Side-chain edits in a minibinder for a DUF2442 domain-containing protein

The target is a bacterial DUF2442 domain-containing protein.

Target sequence: MMIPRIQSAIPEEDHFLVVLFSNGERKRYDINRLTKSEMFFPLKNPAFFKNVSVESGGYAVSWNSEIDISEYELWEHGEKMP

Starting binder sequence: SRAQLRDYRNRIRIAVFAEGIYEPELEFQRFIGSVLRLAAERGVGDEDFTAFAQRRVAEYRASQQ

Backbone model:
């Protein structure tokens, strides 16, 4: 079974993403799981964090050409929402 | 260019998932970085990049055997 693709990602508060997947499921992902790593430190800035987009094909969300999070991370470690 | 870099990263991700490879995010990020660095060192251009990425992913998968 393939992991569903990302359809949308809405920033919530300063560090959550509400992600809608292609199978209709919604998950709430806490980016602070990753911001302990230096490569993700820029996401600690709320203004930067809010400027997120879904990459073509739904395989990742990105903030710039160097900072992105794969769909697998969002699916595997996101909390299912009603 | 920055748009090109996003596209290259996306091509690597597609190749990884096409092989059914699921790793923790930091491992994916390290692998993506290594492919991009090697492509730059070898002068791999846009028209060759997808095949290059697919080859790197196949080698990565084989190394996990």
């Amino acid at each position: 079974m393939m992991i569903p693709r990302i359809q949308s990602a809405i920033p919530e508060e300063d560090h959550f993403l509400v992600v809608l997947f292609s199978n209709g499921e919604r998950k709430r992902y806490d980016i602070n799981r990753l911001t302990k790593s230096e490569m993700f430190f820029p996401l600690k800035n709320p203004a930067f964090f809010k400027n997120v987009s879904v990459e073509s094909g739904g395989y990742a969300v990105s903030w710039n050409s160097e900072i992105d999070i794969s769909e697998y991370e969002l699916w595997e470690h996101g909390e299912k929402m009603p | 260019s920055r748009a090109q870099l996003r596209d290259y990263r996306n091509r690597i991700r597609i190749a990884v998932f096409a092989e059914g490879i699921y790793e923790p995010e930091l491992e994916f990020q390290r692998f993506i970085g290594s492919v991009l660095r090697l492509a730059a060192e070898r002068g791999v251009g846009d028209e060759d990049f997808t095949a290059f990425a697919q080859r790197r992913v196949a080698e990565y998968r084989a190394s996990q055997q």

All structures and binding outcomes described here are computed predictions, not measurements.

The first variant makes the edit L5R in helix 1 of the binder, where the leucine rests against target S65. Against the starting design, L5R is predicted to make a much poorer binder. The arginine keeps the contact with S65 and adds a salt bridge to target E66, so the contacts do not explain the loss. The starting sequence remains the working design, the one on which the next variant is built.

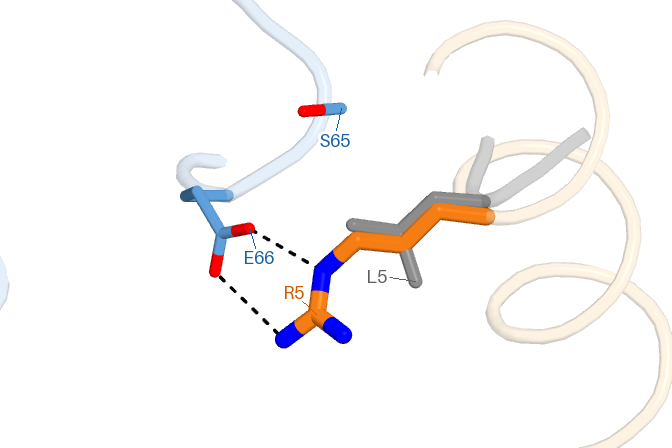
L5R beside target S65 and E66, with the old side chain in gray, the new one in orange and target residues in blue. These views use one predicted model apiece and draw its polar contacts as dashes; some don't hold up in repeat predictions, and the text doesn't count them.

The next variant pairs R2E with I14R, both in helix 1. Binder R2 only grazes target S65, while I14 lies against target Y59. The model suggests that the pair leaves affinity lower than before. E2 now sits against S65, and R14 still meets Y59. A charged side chain may suit the tyrosine ring less well than isoleucine does, or the glutamate may be unwelcome near an acidic target loop. The two effects cannot be separated, and neither edit is kept.

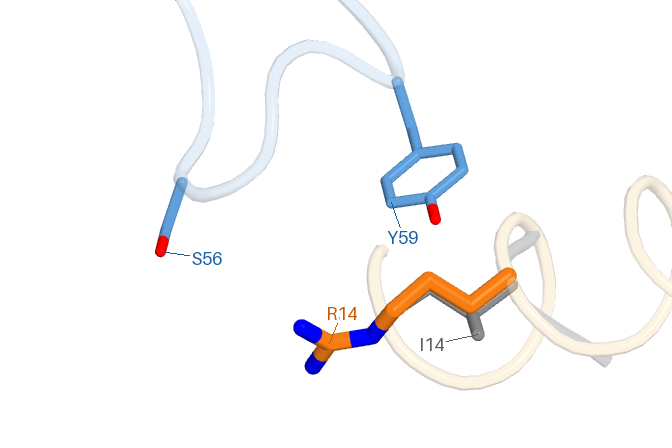
I14R, with target S56 and Y59.

R2S in helix 1 comes together with F28L in helix 2. Both old residues are peripheral, with R2 brushing target S65 and F28 just reaching target S70 and Y72. For this variant, predicted affinity rises relative to the working design. S2 remains in faint contact with S65, and L28 with S70 alone. Such light contacts offer no clear reason for the gain, and this comparison cannot assign it to either edit. Both enter the working design.

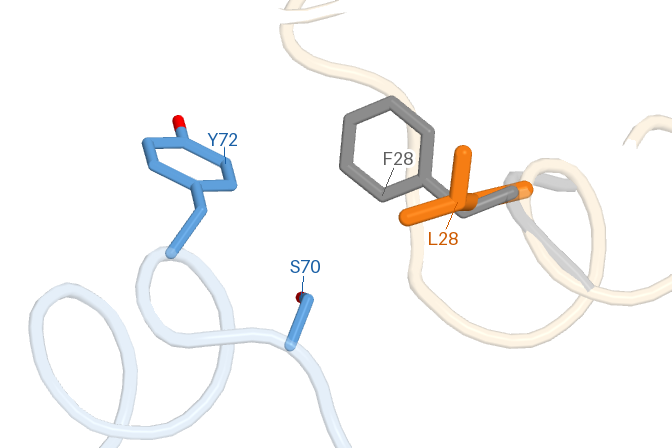
F28L, with target S70 and Y72.

S2R and L5R place two arginines in helix 1, where S2 skims target S65 and L5 leans on it. Our model suggests that the pair has little effect on recognition of the target. Both arginines contact S65, and binder R5 again forms a salt bridge with target E66. This sequence differs from the first variant only in having L28, which suggests that the cost of L5R depends on the rest of the binder. The working design keeps S2 and L5.

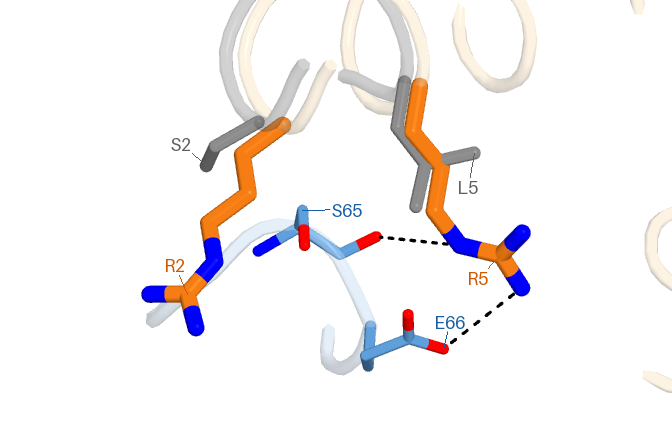
L5R and S2R, with target S65 and E66.

L26V shortens a helix 2 side chain that nestles against target S37, M39 and F40. Against the working design, L26V is predicted to leave binding about the same. Valine reaches only M39, and binder R13 loses its contact with target Y59. The full reach of leucine appears dispensable, perhaps because a smaller hydrophobic group still covers the methionine. L26 stays.

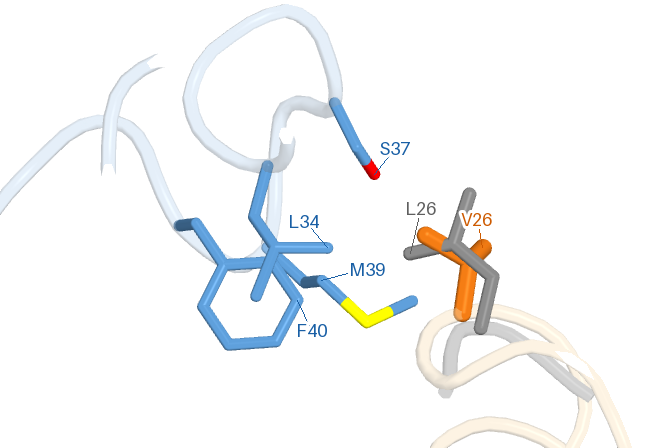
L26V, with target L34, S37, M39 and F40.

E25L replaces a helix 2 glutamate that lies against target L34, I69, S70 and E73. It hydrogen bonds to both the backbone and the side chain of S70, while sitting close to the like charges of target D68 and E73. The model suggests that E25L leaves affinity far lower than before. Leucine finds no lasting contact, and the binder adopts a different pose. The hydrogen bonds are probably worth more than any relief from charge repulsion, and the working design retains E25.

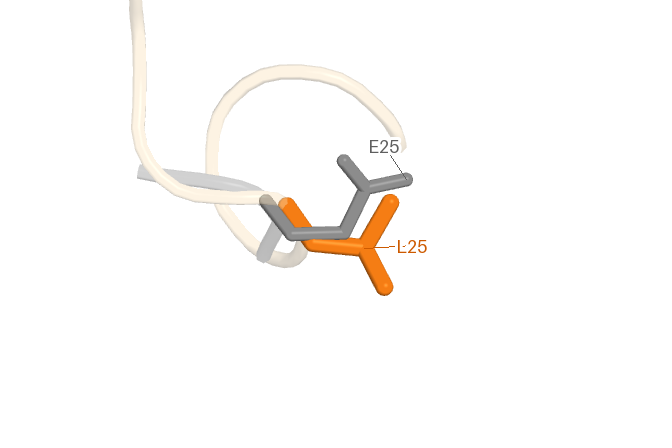
E25L, with the old binder laid onto the new pose and no target residue near enough to be drawn.

R6M alters a helix 1 arginine that, in the working design, forms a salt bridge with target E55, hydrogen bonds to target S62 and touches target N64 and S65. For the R6M variant, predicted affinity falls sharply. Methionine holds no steady contact, the pose shifts, and binder Y22 comes away from target I3. Methionine is long and flexible too, so the likely missing ingredient is the charged, hydrogen-bonding tip of arginine. The edit is dropped.

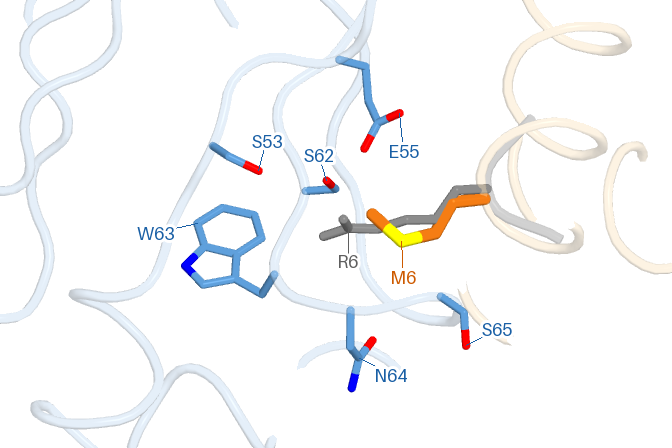
R6M, with target S53, E55, S62, W63, N64 and S65.

Q29W puts a large ring on helix 2, where the glutamine lies against target M39 and F40 and hydrogen bonds to the backbone and side chain of target D68. Our model suggests that Q29W severely hinders recognition of the target. The variant cannot be placed reliably, so its contacts are unknown. Tryptophan plausibly crowds the site and cannot reproduce the paired hydrogen bonds of the amide. Q29 is retained.

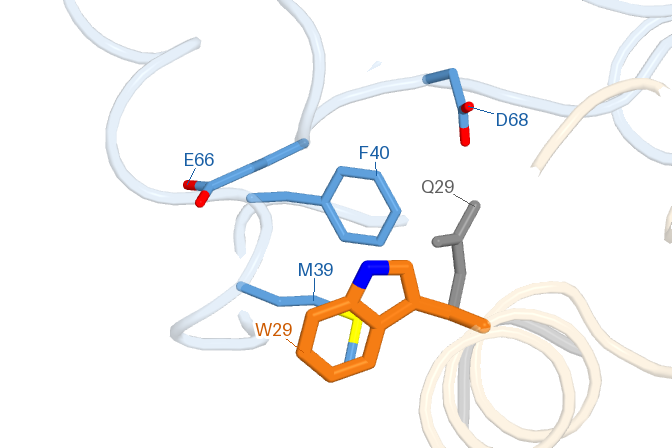
Q29W laid onto the earlier design's pose, with target M39, F40, E66 and D68.

E23L lies in the binder loop between helices 1 and 2, where the glutamate makes only glancing contact with target Y72. Against the working design, E23L is predicted to make a better binder. Leucine touches Y72 just as lightly, so no new contact accounts for the gain. Removing a negative charge near an acidic target surface may help, as may a change in the loop's preferred shape. L23 joins S2 and L28 in the working design.

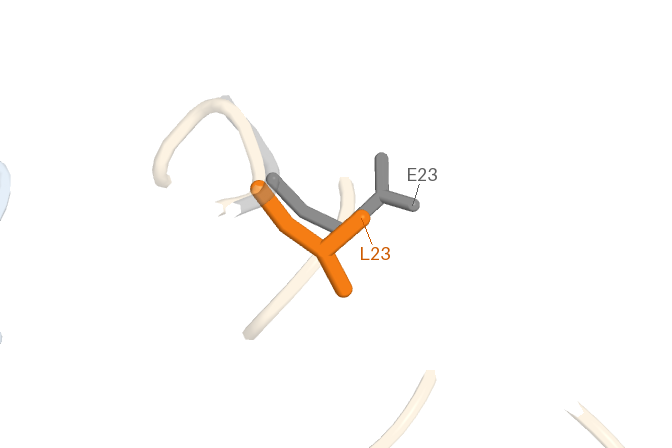
E23L, with no target residue near enough to be drawn.

L5Y brings an aromatic ring to the helix 1 position where leucine meets target S65. The model suggests that L5Y leaves affinity much lower than before. No trustworthy pose emerges for the complex. One possible reading is that the long, rigid tyrosine does not fit against this target loop. The working design is unchanged.

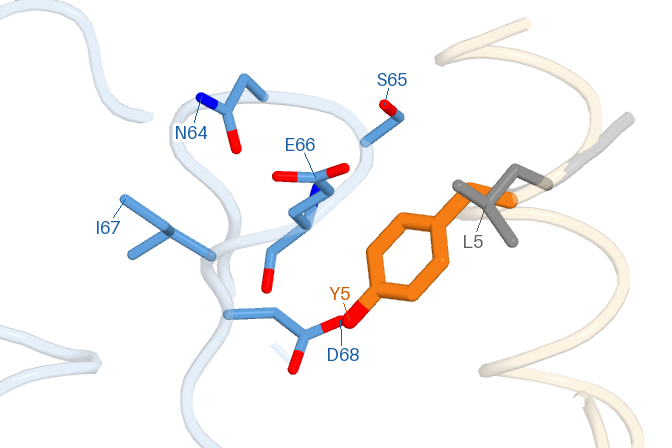
L5Y laid onto the earlier design's pose, with target N64, S65, E66, I67 and D68.

L5H swaps the same leucine, still against target S65, for a smaller, polar ring. For the L5H variant, predicted affinity stays roughly level. Histidine preserves the S65 contact. The position therefore seems not to require a purely hydrophobic residue, and size may matter more, though arginine has shown that context counts as well. L5 is kept.

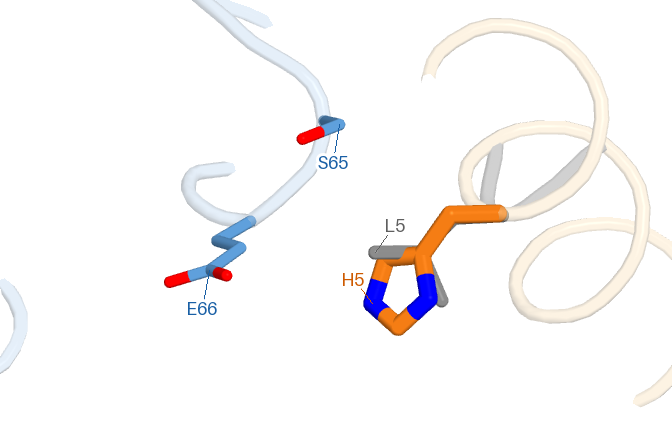
L5H, with target S65 and E66.

S2Q and N10H are made together in helix 1. S2 scarcely reaches target S65, and N10 hydrogen bonds to the backbone of target S56. Our model suggests that the pair hinders recognition of the target. Q2 settles against S65, and H10 exchanges the hydrogen bond for contact with target Y59. Elsewhere, binder L26 gains target L34 and binder F17 loses target Y72. The lost hydrogen bond may contribute, but neither edit can be singled out, and both are left behind.

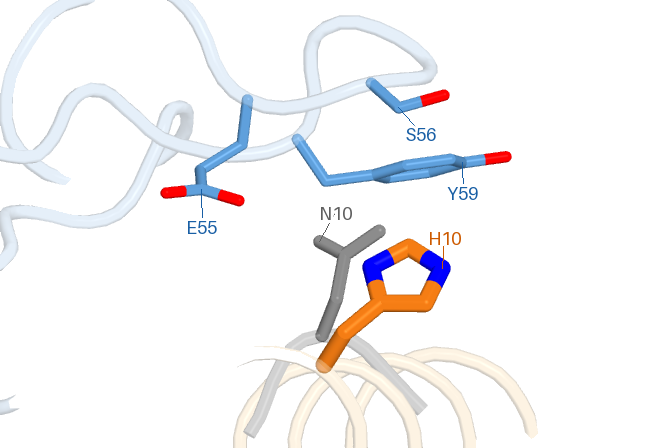
N10H, with target E55, S56 and Y59.

Y22I changes a binder loop tyrosine that rests on target I3 and Y72 and, in this working design, hydrogen bonds to the backbone of target M1. Y22I is predicted to make a poorer binder. Isoleucine has no stable partner, the pose shifts, and binder F17 loses both target Y59 and Y72. The reach of the aromatic ring probably helps seat this end of the binder. Y22 stays.

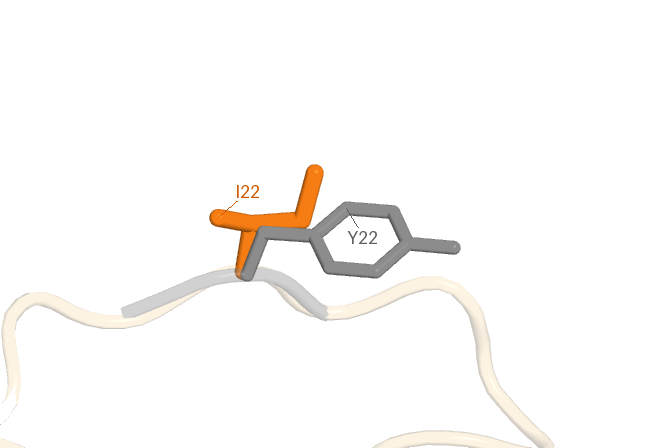
Y22I, with the old binder laid onto the new pose and no target residue within drawing range.

I14M edits the helix 1 isoleucine that lies against target Y59. The model suggests that I14M leaves affinity lower than before. Methionine touches the same tyrosine, so the contacts alone give no explanation. Like the arginine tried here earlier, it is longer and more flexible than isoleucine and may cost more to hold in place. The working design keeps I14.

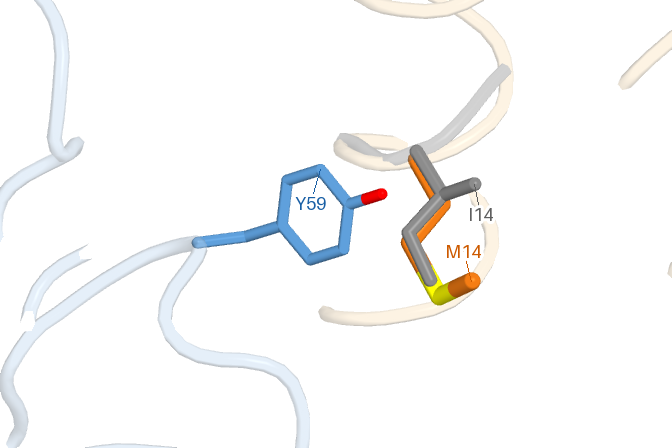
I14M, with target Y59.

N10L and I14A change neighboring turns of helix 1, where N10 bonds to the backbone of target S56 and I14 meets target Y59. For this variant, predicted affinity stays about level. L10 lies against S56 and Y59, and A14 still touches Y59. Binder R6 gains packing against target E55 and loses target N64, while binder F17 trades target Y72 for target M2 and R5. The new packing may make up for the missing hydrogen bond and the smaller side chain at 14. Neither edit is carried forward.

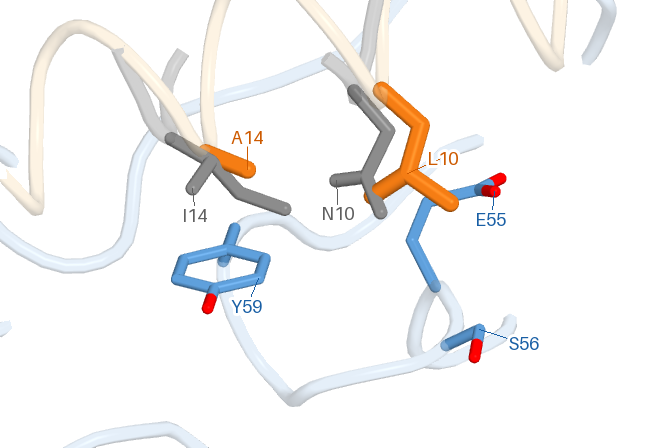
N10L and I14A, with target E55, S56 and Y59.

F17R replaces a helix 1 phenylalanine that contacts target Y59, S70 and Y72. Our model suggests that F17R enhances recognition of the target. Arginine gives up S70 and Y72 but keeps Y59, and it reaches target E71 to form a salt bridge. It probably suits this spot because its long side chain can lie along the tyrosine while its tip pairs with the acid. R17 becomes part of the working design.

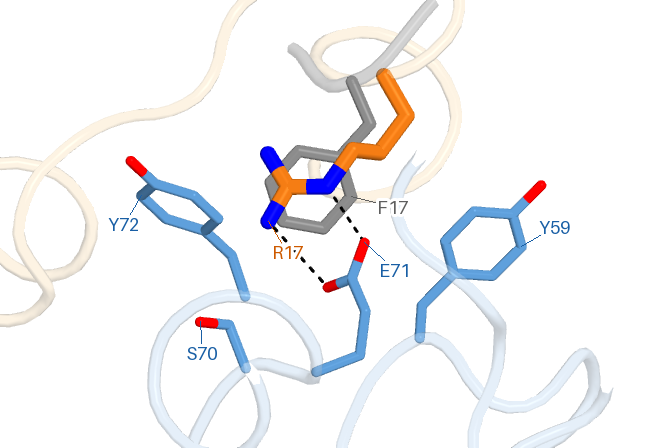
F17R, with target Y59, S70, E71 and Y72.

N10R is combined with R13Y in helix 1. N10 has its hydrogen bond to the target S56 backbone, while R13 lies across target Y59, A60 and S70 and forms a salt bridge with target D68. Against the working design, the pair is predicted to leave binding essentially unchanged. R10 rests on S56, and Y13 keeps the old packing partners while touching and hydrogen bonding to D68. Binder E25 is also no longer close to that aspartate's charge. A hydrogen bond may stand in for the salt bridge, although the two edits could also offset each other. N10 and R13 remain.

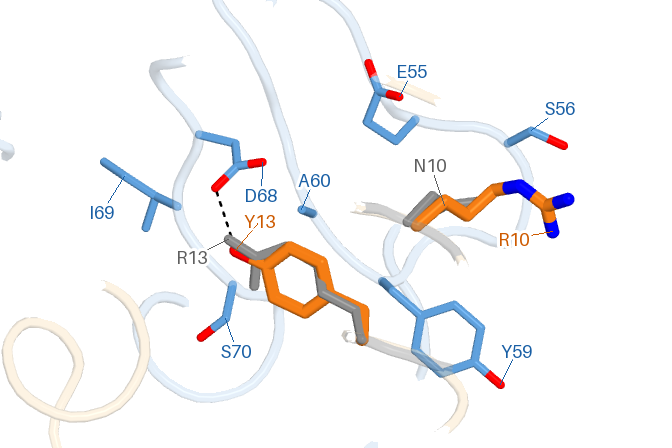
R13Y and N10R, with target residues including S56, Y59, A60, D68 and S70.

Y22F in the loop accompanies E25S in helix 2. Y22 lies against target I3 and Y72, and E25 sits among target L34, I69, S70 and E73, hydrogen bonding to S70. The model suggests that the pair leaves affinity far lower than before. F22 keeps both partners and adds target M1, whereas S25 touches L34 and hydrogen bonds to E73 but loses S70. Binder R13 also loses S70, and binder Q29 loses target F40. The missing S70 bonds are a plausible cause, in line with E25L, but a cost from Y22F cannot be excluded. Neither edit is kept.

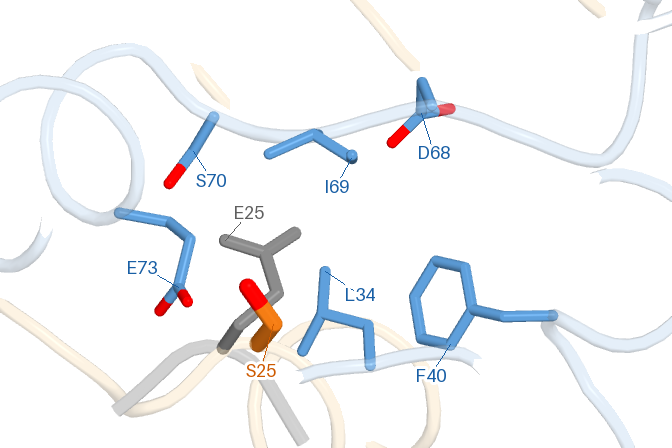
E25S, with target L34, F40, D68, I69, S70 and E73.

The best design in the series carries R2S, F17R, E23L and F28L. It is predicted to bind far better than the starting design, and its interface is modelled with confidence.

Final binder sequence: SSAQLRDYRNRIRIAVRAEGIYLPELELQRFIGSVLRLAAERGVGDEDFTAFAQRRVAEYRASQQ

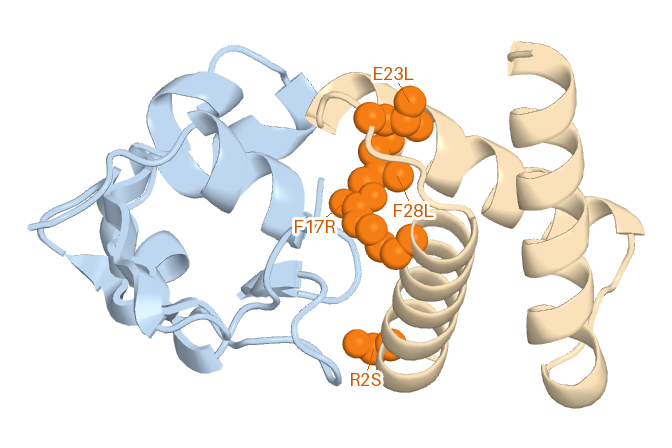
The whole final complex, with the target in pale blue, the binder in pale orange and side chains that differ from the start as orange spheres.

The predictions favor a binder whose first helix presents arginines to the target's acidic residues: R6 to E55, R9 and R13 to D68, and R17 to E71. Single edits support R6 and R17, while R9 is untested and position 13 accepts tyrosine alongside N10R. On helix 2 they favor well-placed hydrogen bonds, from E25 to target S70 and from Q29 to target D68. Packing appears best served by an aromatic residue at binder position 22 against target I3 and Y72, a compact hydrophobic one at 14 against target Y59, and leucine or valine at 26 against target M39. At the binder's margins, they prefer leucine to glutamate at 23, and favor S2 and L28 as a pair.

The predictions argue against replacing the binder's R6, E25 or Q29 with hydrophobic side chains, against tyrosine at 5, and against long, flexible residues at 14. They also give no reason to add positive charge everywhere, since arginine at binder position 5 forms a salt bridge with no predicted benefit and, in one background, a large cost.